Nanobody variants against a Peptostreptococcus DUF2922 protein

The target is a DUF2922 domain-containing protein from Peptostreptococcus: MNNKILLMRFKKEDNKAFSISIKAPRANVTEEEIKNVMDYIVDNSLIIPGGVAIVEAIDARLTSTTTEKIDLILE

The starting nanobody, numbered sequentially along its chain: EVQLVESGGGLVQPGRSLTLSCAASGFTVSDYIMGWYRQAPGKQRELVAAILIFGPLYADSVKGRFTISRDNAKNSIYLQMNSLRPEDTALYYCAAFDYRRNEFAYWGQGTQVTVSS

A model of the two together, with the target as the first chain:
């Protein structure tokens, strides 16, 4: 099961941050692909959070979480 | 010749479902960021859902209700719209974005979805 989250961070016109998360992204995602998608979002005004346009991509990160269940026998 | 042909729109009651289809010819859908966009009267065109290179992206207003999918064999994309609301009323467009050139390459003519009692 893919437990990764791709977080893309952007700057809005009011200089505040905005983030978009992609749950379970495709394996082997490249830095160039991420940049191209962030440019798609920024350059075409596709998302205008709270009426304030996104003007710049800041960065992206890929986070993985592992959870281990300890199966205890309890009396 | 390049074409994007949407179908599946109509008039439905709130809470019902529709499936939109977009058939592409003249190009291969897997080479583009394919997406669904909508425009209600007096409003700006907005993204509904897109198949990004690394996964689907949904507008917050449709998350959990709409599902975008792609069928490469039929060179088509689909939008399954569940739990429709009056605010989903709009003209829905299919479009192909060329992420390498950072520009929209092709747009469909749109299919009308109307959600009302």
């Amino acid at each position: 099961m893919n437990n990764k989250i791709l977080l893309m961070r952007f700057k809005k016109e009011d200089n505040k941050a905005f983030s978009i998360s992609i749950k379970a992204p495709r394996a082997n995602v490249t830095e160039e692909e991420i940049k191209n998608v962030m440019d798609y979002i920024v350059d075409n005004s596709l998302i205008i959070p709270g009426g304030v346009a996104i003007v710049e991509a800041i960065d992206a990160r890929l986070t993985s979480t592992t959870t281990e269940k300890i199966d205890l026998i309890l009396e | 010749e390049v074409q994007l042909v949407e179908s599946g729109g109509g008039l439905v009651q709130p809470g019902r479902s529709l499936t939109l289809s977009c058939a592409a010819s003249g190009f291969t859908v897997s080479d583009y960021i394919m997406g669904w966009y909508r425009q209600a009267p007096g409003k700006q065109r907005e993204l509904v859902a897109a198949i990004l290179i690394f996964g689907p992206l949904y507008a917050d207003s449709v998350k959990g209700r709409f599902t975008i999918s792609r069928d490469n064999a039929k060179n088509s994309i689909y939008l399954q719209m569940n739990s429709l609301r009056p605010e989903d009323t709009a003209l829905y467009y299919c479009a192909a974005f060329d992420y390498r050139r950072n520009e929209f390459a092709y747009w469909g003519q749109g299919t009308q979805v109307t959600v009302s009692s």

All structures and binding effects here are computed, not measured.

The first round changes Y to W at position 99 in the binder's CDR3, which has no predicted effect on binding. The larger ring keeps the contact with target N36 and also reaches target E33, while binder Y37 and L47 pick up target L46 and I47. The added contact brings no evident benefit, so the starting design remains the incumbent, the best design so far.

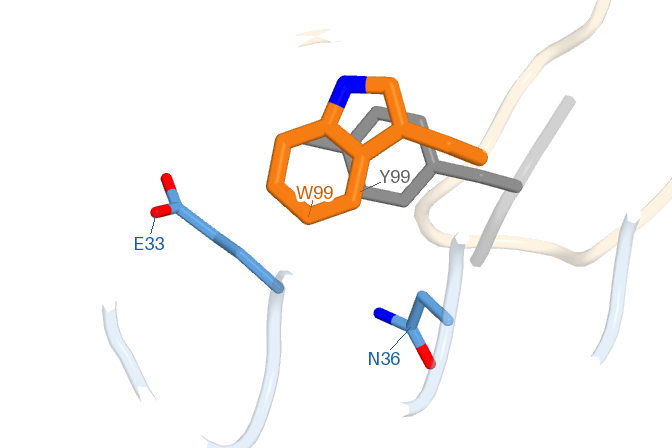
Y to W at position 99 beside target E33 and N36, with the old side chain gray, the new one orange and the target residues blue. These views use one predicted model apiece and draw its polar contacts as dashes; the discussion ignores those that don't recur across predictions.

With F to P at position 104 in CDR3, the variant seems, in the model, to bind more strongly than the incumbent. Phenylalanine rests against target N44, whereas proline makes no lasting contact. Binder I33, Y37 and L52 let go of target Y40: I33 now meets target V37 and L46, and Y37 hydrogen-bonds to the L46 backbone. This reseating may explain the gain, and the edit is kept.

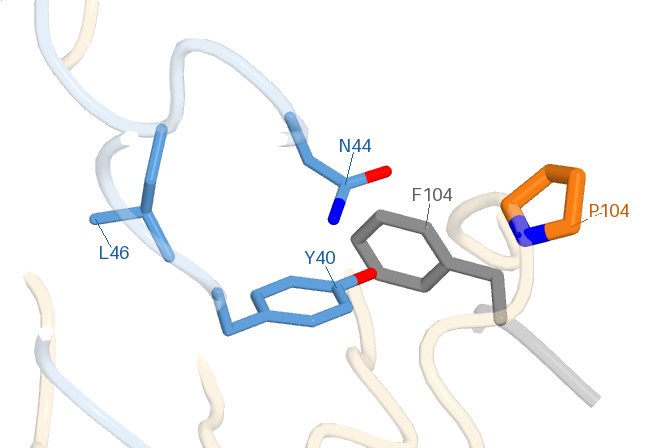
F to P at position 104, with target Y40, N44 and L46.

The next edit, F to H at position 97 in CDR3, is classed by the prediction as affinity-enhancing. Histidine preserves the ring packing against target Y40 and L46 and adds a hydrogen bond to Y40, while binder N102 gains one to target D43. A polar ring probably suits a tyrosine partner, which offers both an aromatic face and a hydroxyl. H97 carries forward.

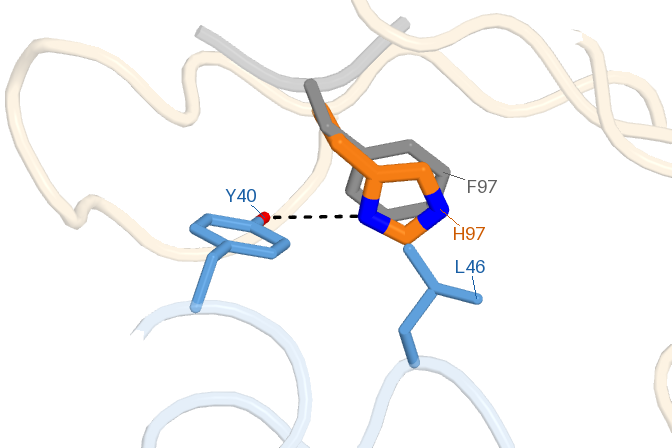
F to H at position 97, with target Y40 and L46.

For F to I at position 54 in CDR2, the computed binding call is a loss. Phenylalanine sits in a hydrophobic pocket formed by target L6, M8, I22, V29, I34 and V37. Isoleucine keeps the backbone hydrogen bond with target R26 but misses helix residues I34 and V37, and binder I53 loses target E33 and V37. The smaller side chain apparently underfills the pocket, so F54 stays.

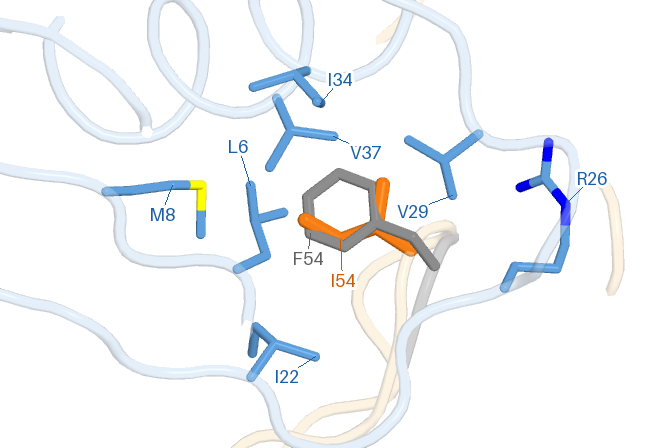
F to I at position 54, among target L6, M8, I22, R26, V29, I34 and V37.

Following G to W at position 55 in CDR2 and P to H at position 104, the binder is predicted to bind far more weakly. G55 only grazes target I22, as P104 does target Y40 and N44. The variant cannot be placed reliably on the target, so there are no new contacts to interpret. Both edits are dropped.

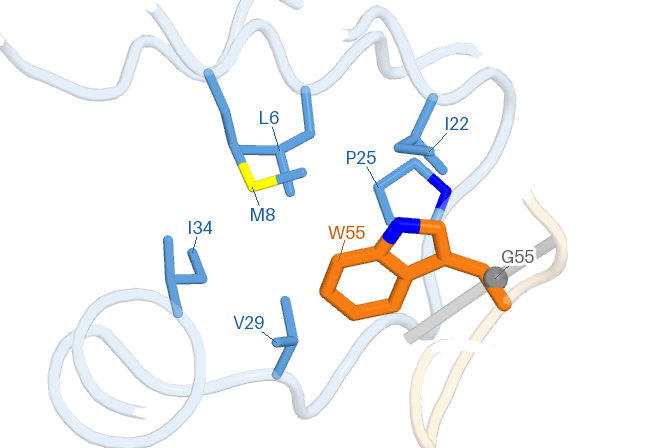
G to W at position 55, with target L6, M8, I22, P25, V29 and I34.

Introduced alone, G to V at position 55 severely impairs predicted binding. Again no dependable binding geometry emerges, this time with P104 intact. The loop may have no room for a side chain near target I22, or may need a backbone shape that glycine adopts most easily. G55 is retained.

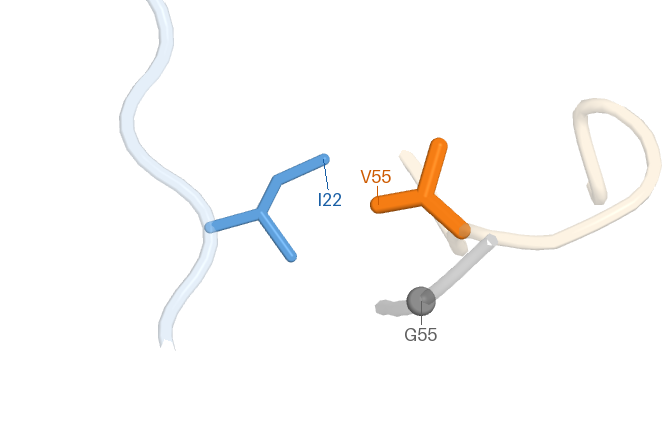
G to V at position 55, beside target I22.

The variant with N to G at position 102 in CDR3 is expected to bind about as strongly as the incumbent. Asparagine hydrogen-bonds to target D43 and N44, while glycine merely brushes target Y40 and N44. These bonds seem to add little, perhaps because water can replace them. The incumbent stands.

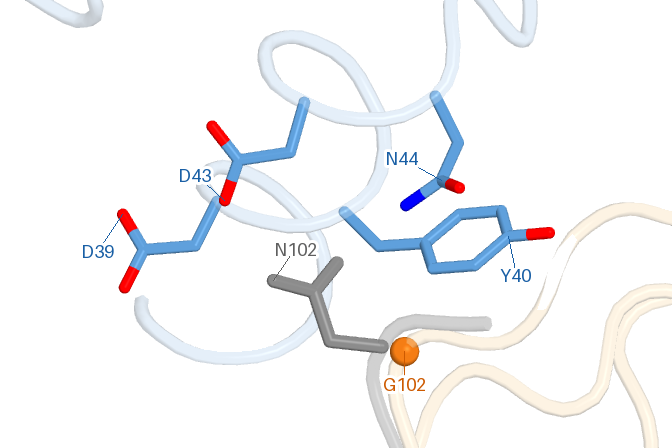
N to G at position 102, with target D39, Y40, D43 and N44.

Pairing N to L at position 102 with P to A at position 104 is computed to be affinity-reducing. Leucine cannot make the side-chain hydrogen bonds to target D43 and N44, and alanine only skims N44. Since glycine gives up the same bonds harmlessly, their loss is an incomplete explanation. Either edit could be responsible, and neither is kept.

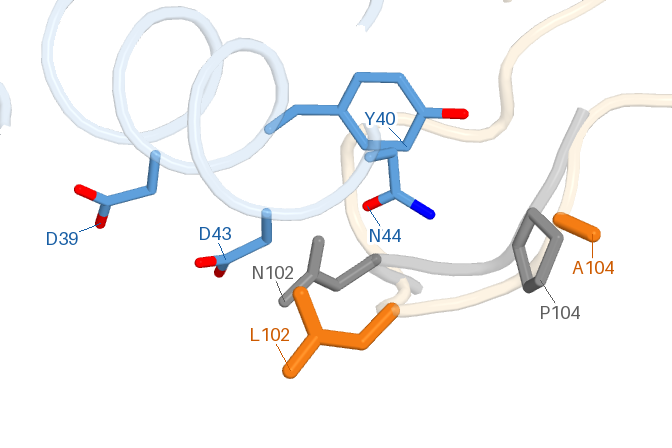
N to L at position 102 and P to A at position 104, with target D39, Y40, D43 and N44.

The predicted call for I to F at position 33 in CDR1 is a large loss. Isoleucine lies against target V37 and L46. Phenylalanine keeps V37 but trades L46 for target Y40, and binder N102 loses its bond to target D43. The ring is probably too bulky for this seating against the helix, and I33 stays.

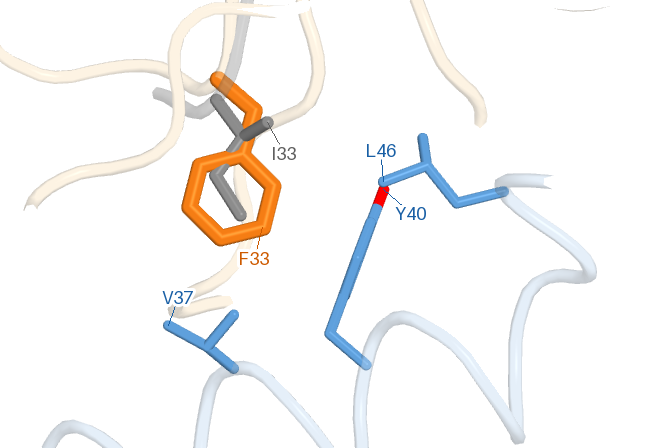
I to F at position 33, with target V37, Y40 and L46.

After L to M at position 52 in CDR2 and H to I at position 97, modelled binding is much weaker. Residue 52 shifts from target V37 to L46, while residue 97 still touches target Y40 but loses both its hydrogen bond and its contact with L46. Binder I33 also leaves L46, and N102 no longer bonds to target D43. The edits' effects cannot be separated, and both are discarded.

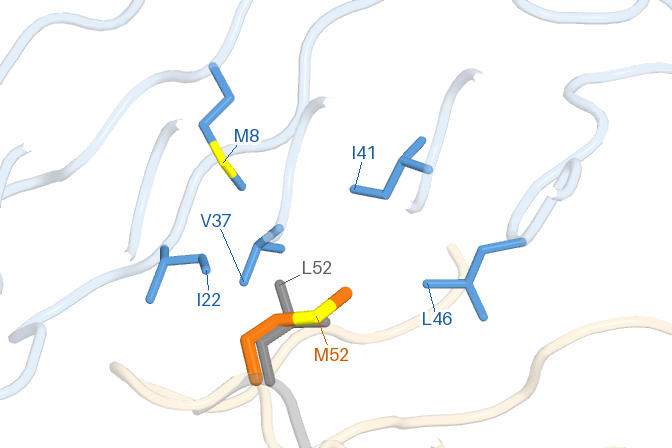
L to M at position 52, with target M8, I22, V37, I41 and L46.

Introducing D to W at position 98 in CDR3 is predicted to impair binding severely. Both residues have only marginal contact with target Y40, yet hydrogen bonds vanish elsewhere: binder Y37 to target L46, binder N102 to target D43, and the binder E103 backbone to target Y40. This suggests that the position helps shape the loop. D98 stays.

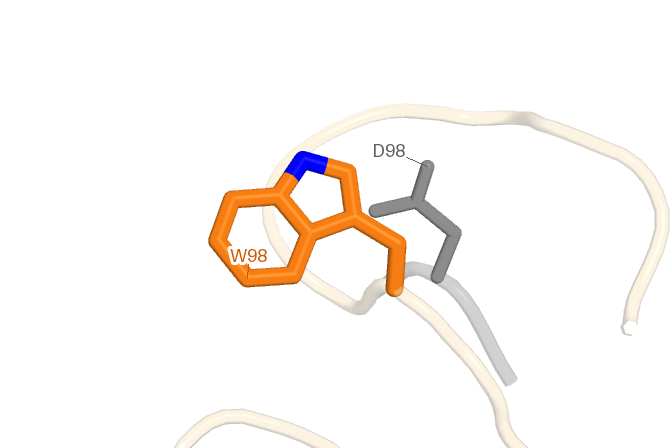
D to W at position 98, with no target residue close enough to draw.

With P to L at position 56 in CDR2, the variant appears to bind more strongly than the incumbent in the prediction. Either residue hardly reaches target I22, and the only other change is that binder F54 stops packing against I22. The contacts do not explain the gain. L56 joins the incumbent.

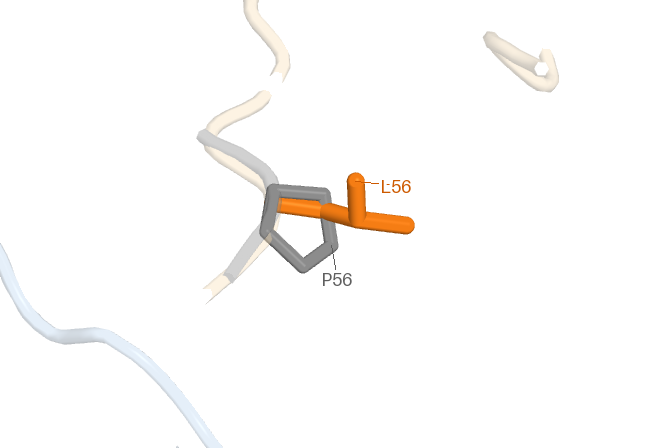
P to L at position 56, with no target residue near enough to show.

The edit Y to F at position 99 is classed as affinity-neutral in the model. Both rings lean on target Y40, so the binder's hydroxyl looks dispensable, in keeping with the earlier tolerance of tryptophan. Y99 remains.

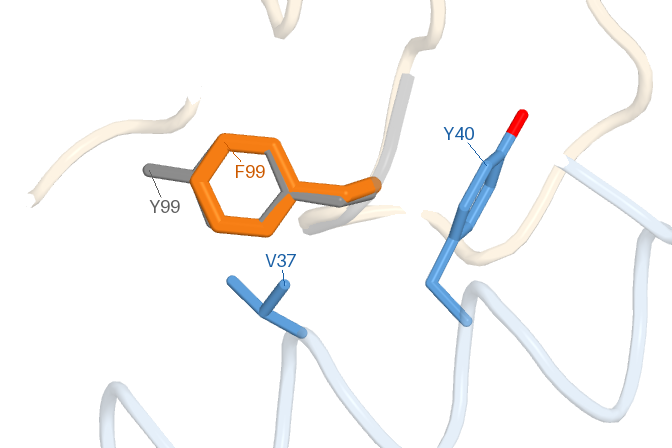
Y to F at position 99, with target V37 and Y40.

For H to E at position 97 with N to K at position 102, the computed call is a large loss. Glutamate retains histidine's contacts with target Y40 and L46, while lysine rests on target D43 without asparagine's hydrogen bonds. Among other shifts, binder I33 moves from target V37 and L46 to Y40, and binder E103 loses its backbone bond to Y40. The new charges may disturb the seating, though neither can be singled out. Both are dropped.

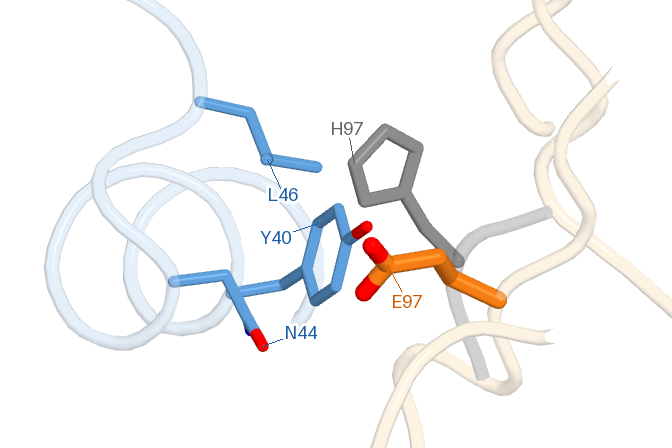
H to E at position 97, with target Y40, N44 and L46.

Following I to P at position 53 in CDR2 and E to L at position 103 in CDR3, the binder is predicted to bind more strongly. Both positions keep their backbone hydrogen bonds, to target R26 and Y40 respectively. Proline holds target V37 but gives up target E33, binder Y99 gains V37, and binder Y37 stops packing against target L46. A stiffer CDR2 or one less negative charge near an acidic helix could help, but the round does not distinguish them. Both edits carry forward.

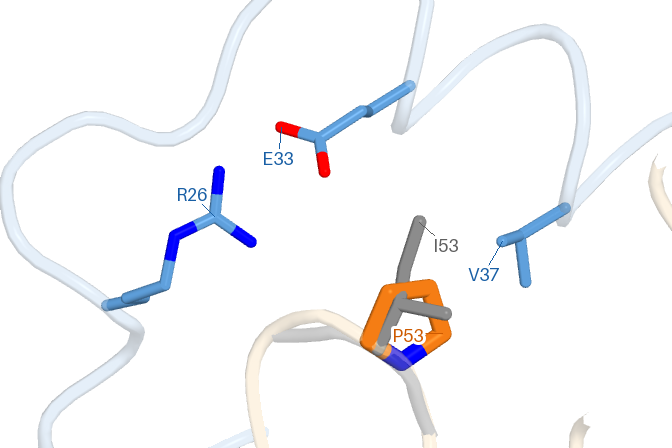
I to P at position 53, with target R26, E33 and V37.

Introduced on its own, H to E at position 97 impairs predicted binding. Its contacts with target Y40 and L46 survive, including the hydrogen bond, but binder I33 loses L46 and binder Y37 loses its bond to that residue's backbone. A carboxylate is plausibly a poor neighbor for this hydrophobic patch. H97 is retained.

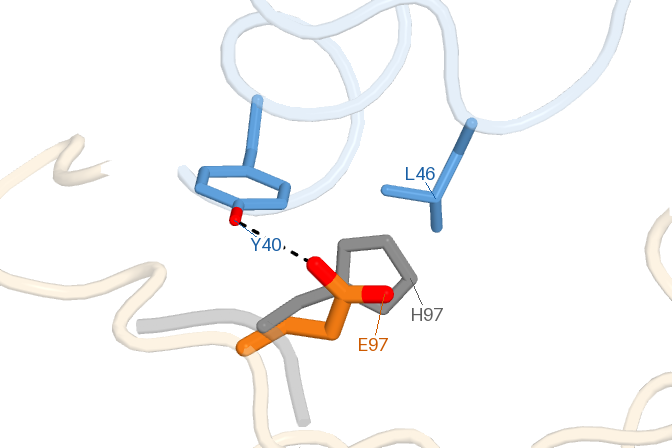
H to E at position 97, with target Y40 and L46.

The variant with N to T at position 102 and P to L at position 104 is expected to bind about as strongly as the incumbent. Threonine has no stable target contact, and L104 only grazes target Y40. Binder L103 exchanges its backbone bond to Y40 for packing, and binder I33 loses target L46. The new packing may offset the losses, and the incumbent is unchanged.

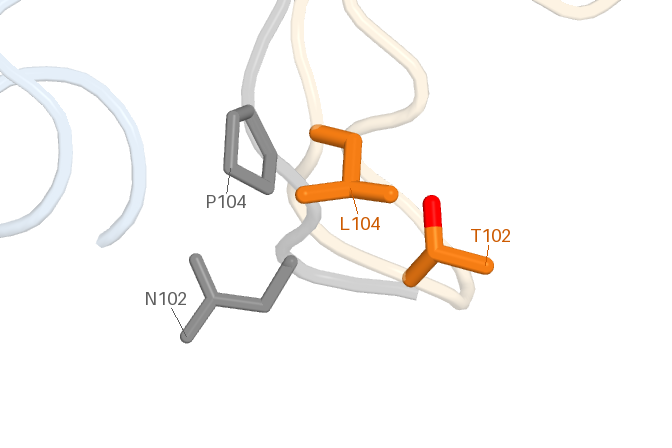
N to T at position 102 and P to L at position 104, with the old binder laid onto the new pose and no target residue close enough to draw.

Combining V to I at binder position 29 in CDR1 with A to S at position 105 in CDR3 is predicted to be affinity-reducing. Neither residue at 29 engages the target steadily. Serine turns a faint contact with target Y40 into a hydrogen bond, but binder H97 loses its own bond to Y40, and binder N102 its bond to target D43. Serine may compete with histidine, although an indirect effect from position 29 is possible. Neither edit is kept.

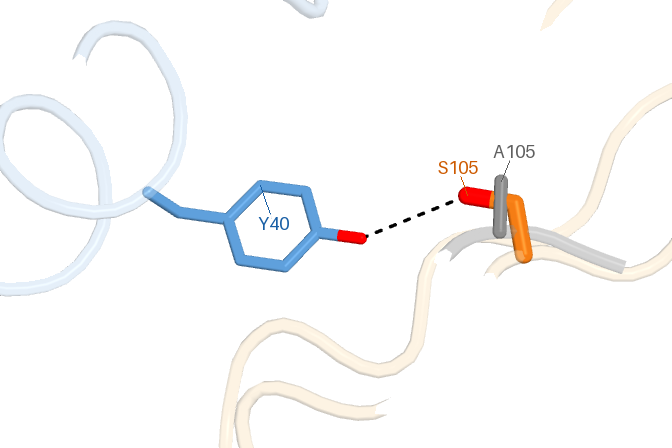
A to S at position 105, beside target Y40.

The best design carries P53, L56, H97, L103 and P104, and is predicted to bind far more strongly than the start: EVQLVESGGGLVQPGRSLTLSCAASGFTVSDYIMGWYRQAPGKQRELVAAILPFGLLYADSVKGRFTISRDNAKNSIYLQMNSLRPEDTALYYCAAHDYRRNLPAYWGQGTQVTVSS

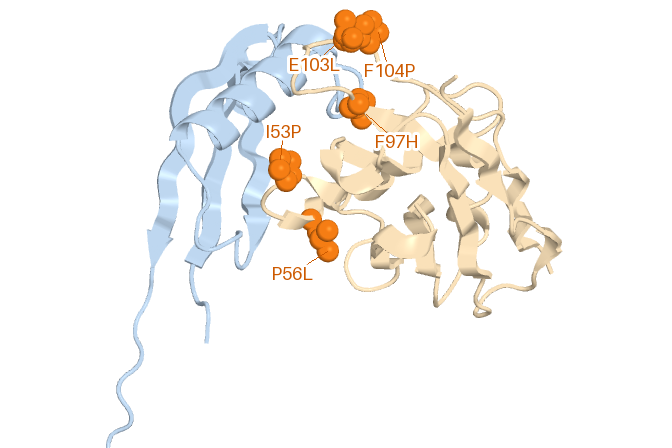
The whole final complex, with the target pale blue, the binder pale orange and the side chains that differ from the start as orange spheres.

The predictions favor a binder that fills the target's hydrophobic pocket with an aromatic ring at position 54, holds target R26 through the backbone of positions 53 and 54, and keeps glycine at 55. Aliphatic binder residues surround this anchor: I33 on target V37 and L46, L52 on target I22 and V37, L57 on target I20, and L47 on target I47. Binder Y37 bonds to the backbone of target L46. Target Y40 is best met by a polar ring at 97, supported by an aromatic residue at 99 and the backbone of 103.

The predictions also favor binder L56, proline over phenylalanine at 104, and P53 with L103 as a pair, while the hydrogen bonds from 102 appear optional. They argue against a smaller side chain at 54, added bulk at 33, 55 or 98, a negative charge at 97 and, less certainly, a rival hydrogen-bond partner for target Y40 at 105.